# Fitting a Three-Sided Patch on a Bacterial Toxin

## The starting design and how it sat

The target was a toxin from Pantoea, shown here as a sequence that may be only one domain of the protein. The binder was a small helical protein of 93 residues.

Target sequence: MTLKISQEAQEDIHDIRRYTAKNWGKAKAIEYILQLQLTMKTLEKSPQLGIERDEIRAGARSFPCGRHIIFYRALADGIVVTAVLGQLQDPKRHL

Starting binder sequence: HLSAEERKRLARVRIDALIEEASDPAKSLEEQSFAINELLVMIKAGEGSASDLERAIRKVEKAGKKSKDPKYRRETEQRVSALKSILEEIKAQ

Predicted starting complex, target first:
Amino acid sequence: MTLKISQEAQEDIHDIRRYTAKNWGKAKAIEYILQLQLTMKTLEKSPQLGIERDEIRAGARSFPCGRHIIFYRALADGIVVTAVLGQLQDPKRHL
Amino acid sequence: HLSAEERKRLARVRIDALIEEASDPAKSLEEQSFAINELLVMIKAGEGSASDLERAIRKVEKAGKKSKDPKYRRETEQRVSALKSILEEIKAQ
């Protein structure tokens, strides 16, 4: 099983951690990042759980977690997380 | 501070609501997926059980089979398959 996180998605997670820590404190940021990571592990094991997003890019899938949407694609034995975007962003406008 | 019994009661109410949202044909795929993830988080935290996930799977599958929308049918078939795999992992723990 392989969970890969692209450079763009790593930057997204870093920004989320900073923003959450600034607004709700370090403890809440740690809890929230753990929730994102655990959700990514679930998707790694069961990639079909997320919504198909072929209209954005062939093979793309998305799945919401908290205030964000995890974008990923399936690999033979896991996933690559390609972006983590805020739910207030309209995917049709920004992707 | 909520008592243990009060927390258990509130969890049951929320779990039932999440199952309804996950299988509600008036909700978008995104809204249904949000409910599914919230349900999985609660079950893994010990606030729900494998039986709650089994019930969700049955209702999601029924909703998909009623739909004439090919995309919705395909998405719900994939969800059901994924949720059944997750259910087996939870039971093995």

Everything reported here, shapes and outcomes alike, was computed from predicted structures and judged at the binding interface; nothing was measured in a laboratory.

Two binder helices did the work, helix 2 and helix 4. On helix 2, the binder's L29 and E30 lay against the target's I51, with E30 also forming a salt bridge to R53. Further along, S33, F34 and N37 met the target strand at F63 and P64, and K44 hydrogen-bonded to T42. On helix 4, R74 and E75 faced the target's E52, Q78 reached Q48, E52 and R61, and A82, L83 and I86 covered the stretch from T42 to L49. At the far end, E89 paired with K45.

Each round tried one change on the working design, meaning the best version so far. A change was carried forward only if it was predicted to do better.

## From the F63 strand to the loop at I51

The first round changed N to V at position 37, in helix 2. The binder's N37 rested against the target's F63, and its side chain hydrogen-bonded to the backbone of P64. The computed entry for this change listed its effect on binding as strongly unfavorable, so N37 stayed. With V there, the prediction no longer placed the binder on the target with confidence. The likely reason is polarity: V is close to N in size, but its side chain cannot form a hydrogen bond.

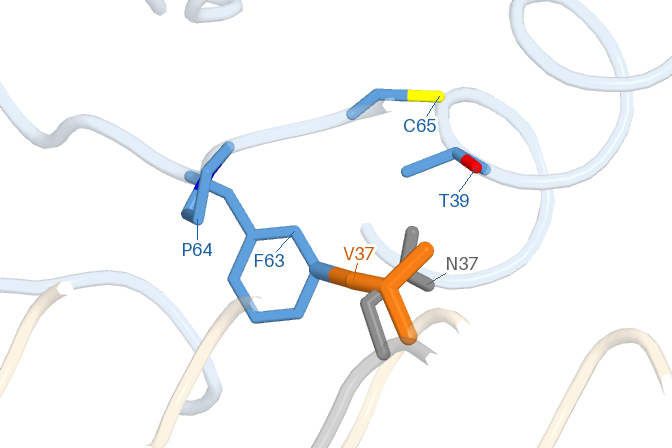
The change N to V at position 37, old side chain in gray and new one in orange, with the target's T39, F63, P64 and C65 in blue. Dashes in these pictures mark polar contacts in a single prediction; some don't hold up in repeat predictions, and the text doesn't count them.

Next came A to P at position 82, in helix 4. The binder's A82 sat snugly against the target's Q48 and L49. The P82 variant was predicted to engage the target far less strongly than the working design did, and it was dropped. P82 itself still touched Q48 and L49, and S46 besides. The losses were elsewhere: E30 gave up its salt bridge with R53, while E75 lost its contact with I51 and its hydrogen bond to the backbone of E52. Proline tends to disrupt helices, which probably disturbed the binder's fit well beyond position 82.

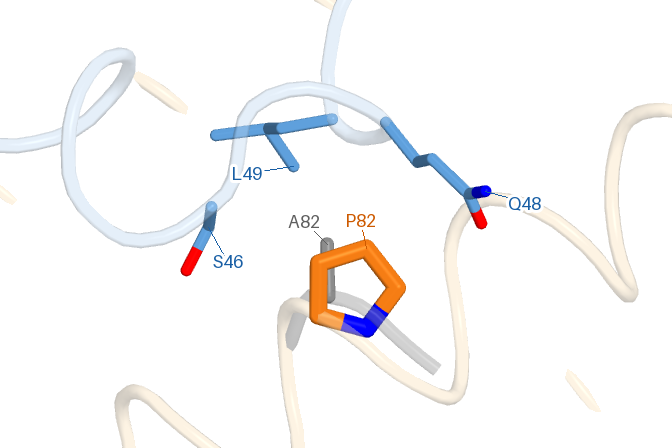
The change A to P at position 82, with the target's S46, Q48 and L49.

The third round stayed on helix 4 and changed R to M at position 79. The binder's R79 made only glancing contact with the target's Q48, L49 and I51. Predicted affinity class for R to M at position 79: improved. M79 joined the working design. Its own contacts remained light, now with Q48 and L49 only, while F34 over on helix 2 picked up a contact with G66. These small shifts don't really explain the gain.

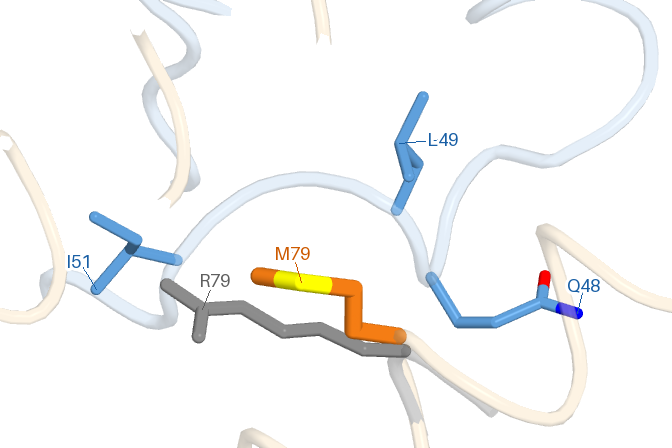
The change R to M at position 79, with the target's Q48, L49 and I51.

## P64, K45 and the acidic E52

The next change was F to K at position 34, in helix 2. The binder's F34 lay on the target's P64 and G66. Once assessed, the K34 binder was predicted to underperform the working design by a wide margin, and F34 was kept. K34 still reached P64 but lost G66. A plausible reading is that a flexible, charged chain was a poor substitute for an aromatic ring against proline.

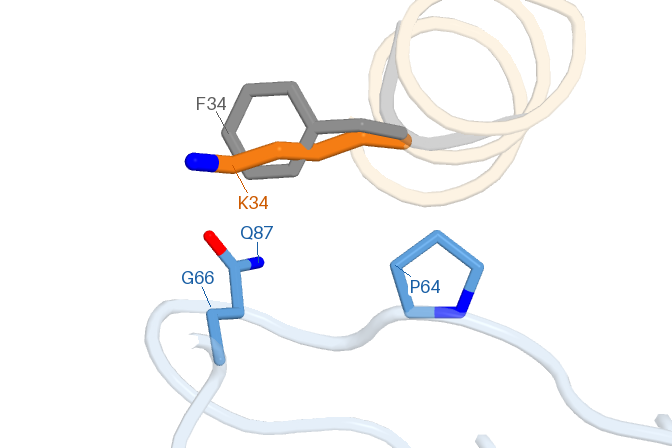
The change F to K at position 34, with the target's P64, G66 and Q87.

Then E became L at position 89, near the end of helix 4. In the working design the binder's E89 only brushed the target's K45. In comparison to the working design, the binder carrying L89 showed a predicted loss of affinity, a plain one rather than a large one, and E89 stayed. Oddly, L89 made a fuller contact with K45 than E89 had. The contacts alone don't account for the loss.

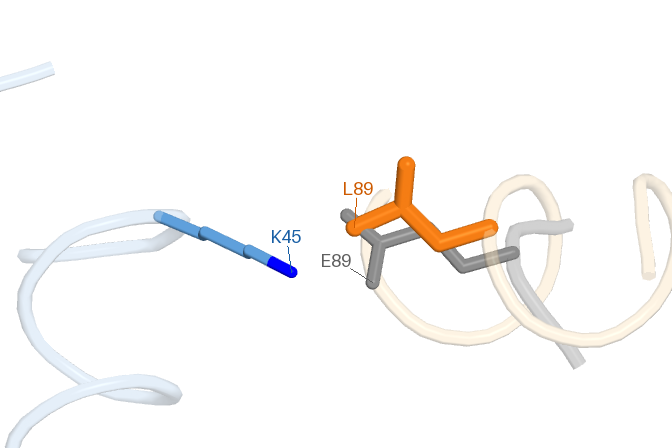
The change E to L at position 89, with the target's K45.

Position 75, also in helix 4, went from E to Q. The binder's E75 touched the target's I51 and E52 and hydrogen-bonded to the backbone of E52, but its negative charge sat close to that of E52. The computed entry for E to Q at position 75 listed its effect on binding as favorable, and Q75 was carried forward. Q75 kept both contacts and the hydrogen bond. What went away was the clash of like charges, which is probably where the gain came from.

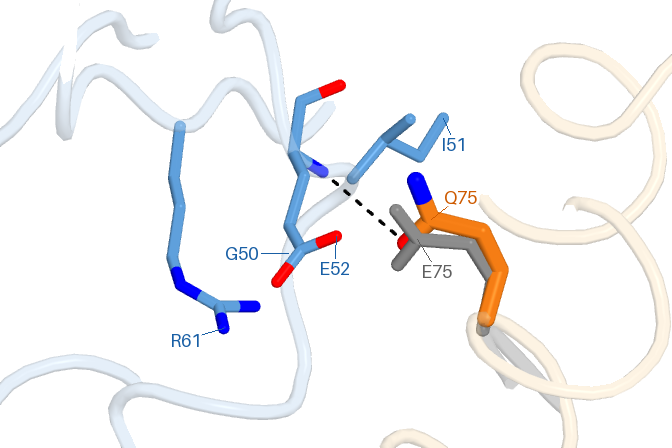
The change E to Q at position 75, with the target's G50, I51, E52 and R61.

The same position was changed again, this time from Q to L. The binder's Q75 now held I51 and E52, with its hydrogen bond to the backbone of E52. The L75 variant was predicted to engage the target far less strongly than the working design did, so Q75 remained. L75 kept I51 but lost E52 and the hydrogen bond. L is uncharged, like Q, but it has no polar group to offer, and that was likely the cost.

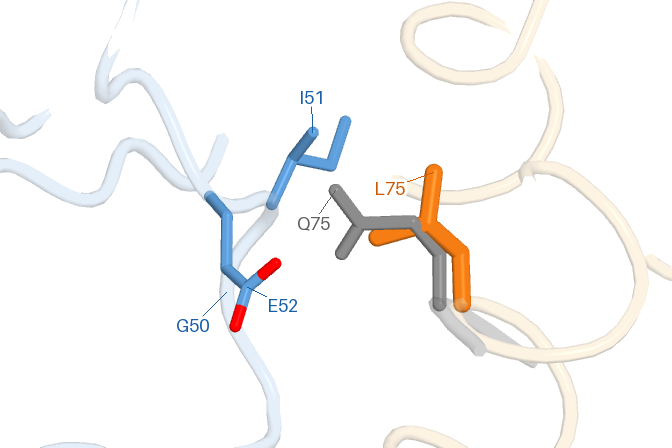
The change Q to L at position 75, with the target's G50, I51 and E52.

## Around L49 and the F63–P64 strand

Back on helix 2, the change was I to T at position 36. The binder's I36 had only a slight contact with the target's L49. Predicted affinity class for I to T at position 36: unaltered. The working design kept I36. T36 made no lasting contact with the target, and since there had been little contact to lose, a flat result is unsurprising.

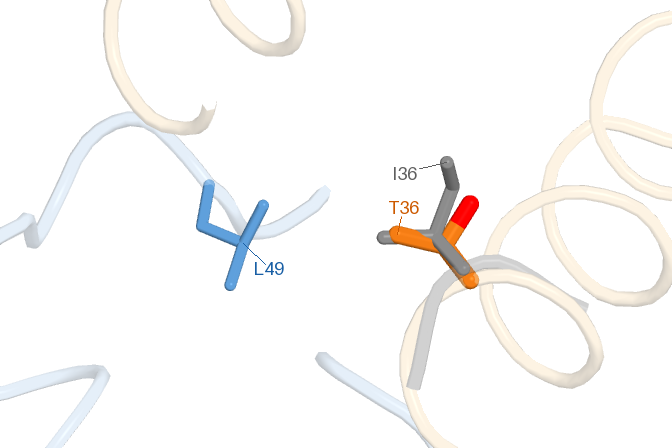
The change I to T at position 36, with the target's L49.

One helical turn earlier, S became Y at position 33. The binder's S33 fitted against the target's F63 and P64. Once assessed, the Y33 binder was predicted to fall far short of the working design, and S33 stayed. The binder could no longer be placed on the target with any confidence. Y is much bulkier than S, so crowding is the simplest inference.

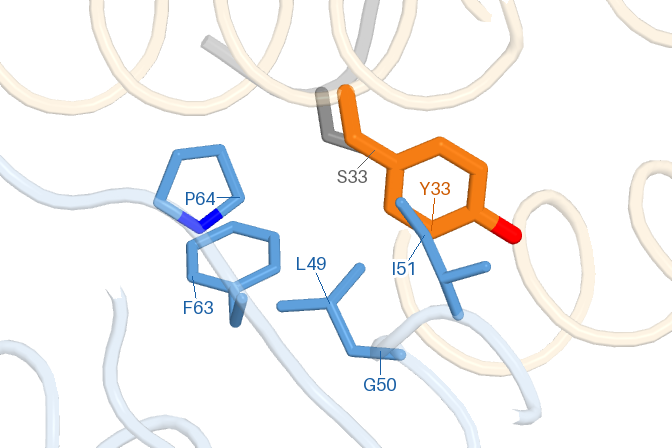
The change S to Y at position 33, with the target's L49, G50, I51, F63 and P64.

Helix 4 came next, with A to R at position 82. The binder's A82 was still tucked against the target's Q48 and L49. In comparison to the working design, the binder carrying R82 showed a large predicted loss of affinity, and A82 was retained. Here too, the prediction gave no trustworthy placement. R is long and charged where A is small and neutral, and there was probably no room for it.

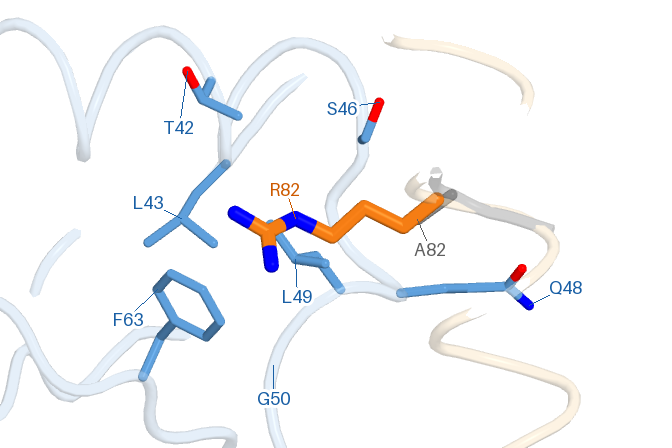
The change A to R at position 82, laid onto the earlier design's pose, with the target's T42, L43, S46, Q48, L49, G50 and F63.

## The K45 end, P64 and I51

Position 89 was tried again, now from E to M. The binder's E89 was still in light contact with the target's K45. The computed entry for E to M at position 89 listed its predicted effect on binding as null, and E89 was kept. M89 lay more fully against K45, as L89 had, yet without the penalty. So losing the negative charge cannot by itself explain why L did worse.

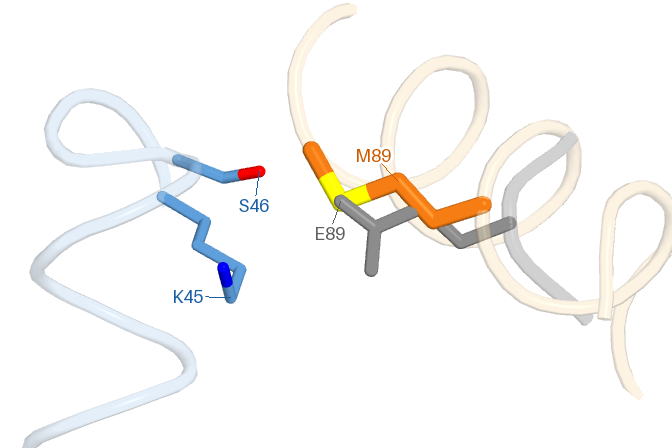
The change E to M at position 89, with the target's K45 and S46.

On helix 2, F was changed to Y at position 34. The binder's F34 covered the target's P64 and G66. The Y34 variant was predicted to engage the target as strongly as the working design did; with no gain, F34 stayed. Y34 kept both contacts. Y retains the aromatic ring that K lacked, which fits the different results at this position.

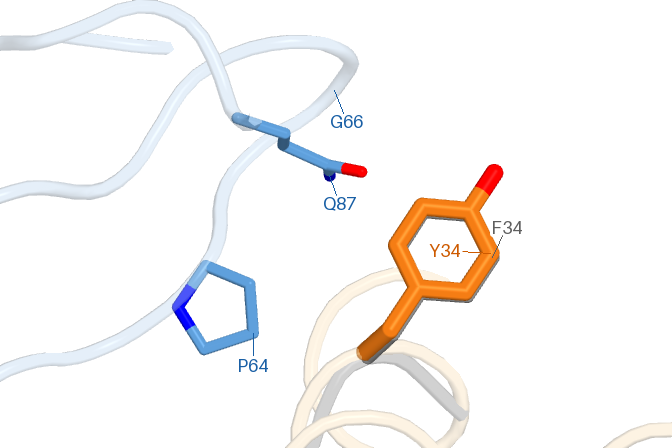
The change F to Y at position 34, with the target's P64, G66 and Q87.

Near the start of helix 2, L became F at position 29. The binder's L29 pressed against the target's I51. Predicted affinity class for L to F at position 29: compromised. L29 was kept. F29 still met I51, and E89 even gained a contact with K45. The listed contacts give no reason for the loss, though the larger ring may have fitted less well.

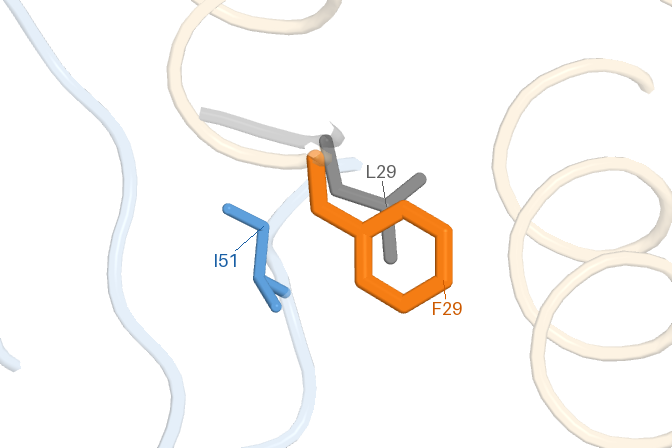
The change L to F at position 29, with the target's I51.

Position 89 came up once more, from E to D. The binder's E89 touched the target's K45 only lightly. Once assessed, the D89 binder was predicted to perform like the working design, which therefore kept E89. D89 made the same light contact. D carries the same charge on a shorter side chain, and the difference in length seemed not to matter.

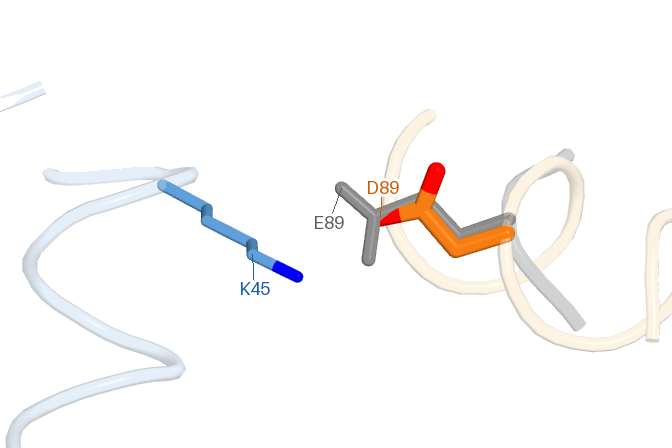
The change E to D at position 89, with the target's K45.

## L49 and the target helix near Q35

The next round cut L down to A at position 83, in helix 4. The binder's L83 packed against the target's L49. In comparison to the working design, the binder carrying A83 showed a predicted loss of affinity, and L83 was kept. A83 hardly reached L49. The neighboring I86 did gain a contact with L49, but evidently not enough to compensate. The smaller side chain probably left less greasy surface buried.

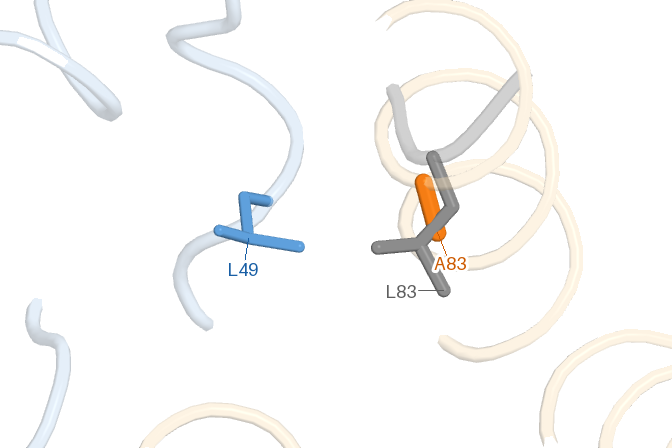
The change L to A at position 83, with the target's L49.

Then V was changed to M at position 41, in helix 2. The binder's V41 just grazed the target's Q35. The computed entry for V to M at position 41 listed its predicted effect on binding as favorable, and M41 entered the working design. M41 settled against Q35, L38 and T39, while N37 gained a hydrogen bond to T39. The longer side chain likely reached a part of the target helix that V could not.

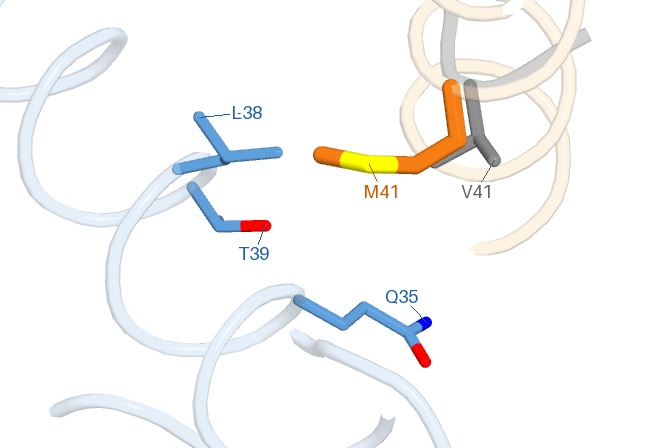
The change V to M at position 41, with the target's Q35, L38 and T39.

## The P64 strand and E52, with M41 in place

F to Y at position 34 was tried again, on a working design that now carried M41. The binder's F34 still sat on the target's P64 and G66. The Y34 variant was again predicted to engage the target as strongly as the working design did, and F34 stayed. Y34 held the same two contacts, and R74 moved into closer contact with E52. The aromatic ring, common to both residues, seems to be what counted.

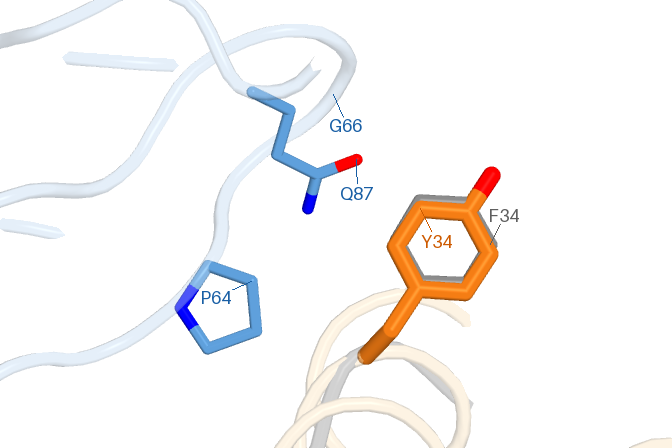
The change F to Y at position 34 in the later working design, with the target's P64, G66 and Q87.

N was changed to S at position 37. The binder's N37 now hydrogen-bonded to the target's T39 as well as to the backbone of P64, and lay against F63. Predicted affinity class for N to S at position 37: unaltered. N37 was kept. S37 lost the bond to T39 but held F63, P64 and the hydrogen bond to P64's backbone. Around it, contacts were reshuffled: S33 gained I51 and lost F63, I36 gained F63, L29 lost I51, and F34 lost G66. S, unlike V, is polar, which may be why it was tolerated.

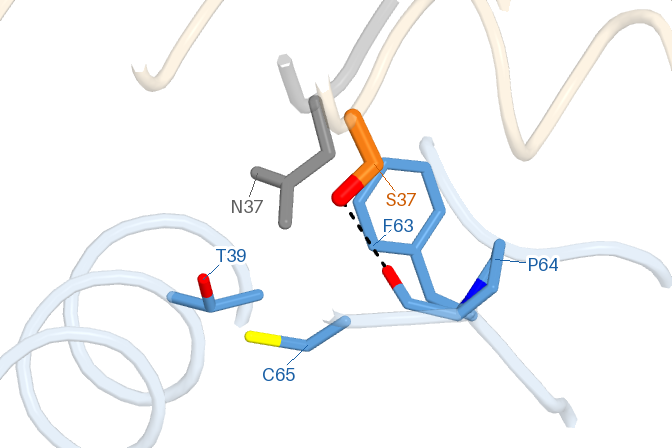
The change N to S at position 37, with the target's T39, F63, P64 and C65.

On helix 4, R became M at position 74. The binder's R74 formed a salt bridge with the target's E52. Once assessed, the M74 binder was predicted to perform like the working design, so R74 stayed. M74 barely met E52. The salt bridge was gone at no predicted cost, which suggests it contributed little here.

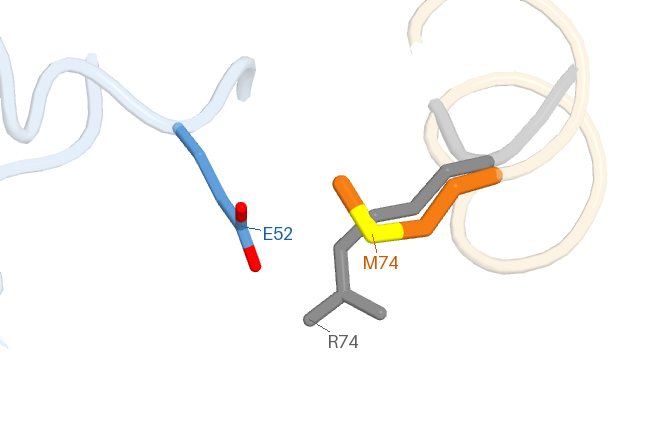
The change R to M at position 74, with the target's E52.

## The design that came out on top

The best design overall carried three changes from the start: R to M at position 79, E to Q at position 75, and V to M at position 41. It was predicted to be far better than the starting design, with a confidently placed interface.

Final binder sequence: HLSAEERKRLARVRIDALIEEASDPAKSLEEQSFAINELLMMIKAGEGSASDLERAIRKVEKAGKKSKDPKYRRQTEQMVSALKSILEEIKAQ

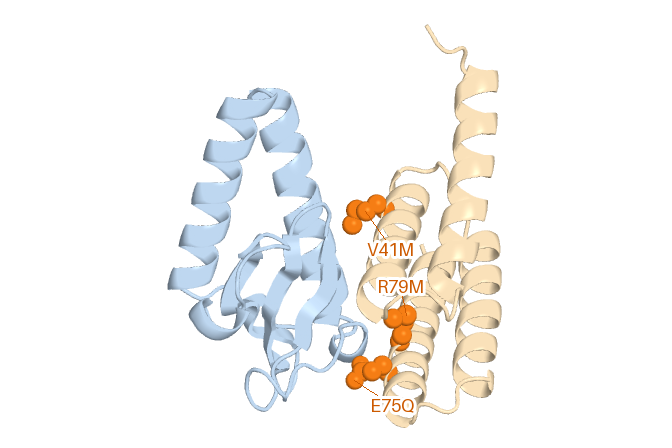
The whole final complex, target in pale blue and binder in pale orange, with the side chains that differ from the start as orange spheres.

## What this target wants from a binder

The predictions favor two helices with a distinct job at each position. Facing F63 and P64, position 33 favored a small residue over Y. Position 34 wanted an aromatic ring, F or Y, and not K. Position 37 wanted a polar side chain, N or S, and not V.

Beside E52, the predictions favored a neutral, polar Q at position 75: E brought a like charge, and L gave up the hydrogen bond. The salt bridge from position 74 looked dispensable.

Near Q48 and L49, position 82 called for a small A, since both P and R were costly. L at position 83 did better than A, and L at position 29, against I51, did better than F. M at position 41 made good use of the target helix at Q35, L38 and T39. M at position 79 helped too, for reasons the contacts leave open.

Position 36 was forgiving toward T. At position 89, beside K45, E, D and M were predicted to be equivalent and only L fell behind, so charge there looks optional. In short, the predictions favor small residues where the fit is tight, polar ones where a hydrogen bond is within reach, and greasy ones along L49, I51 and the Q35 helix. They advise against bulk at positions 33 and 82, and against placing a negative charge next to E52.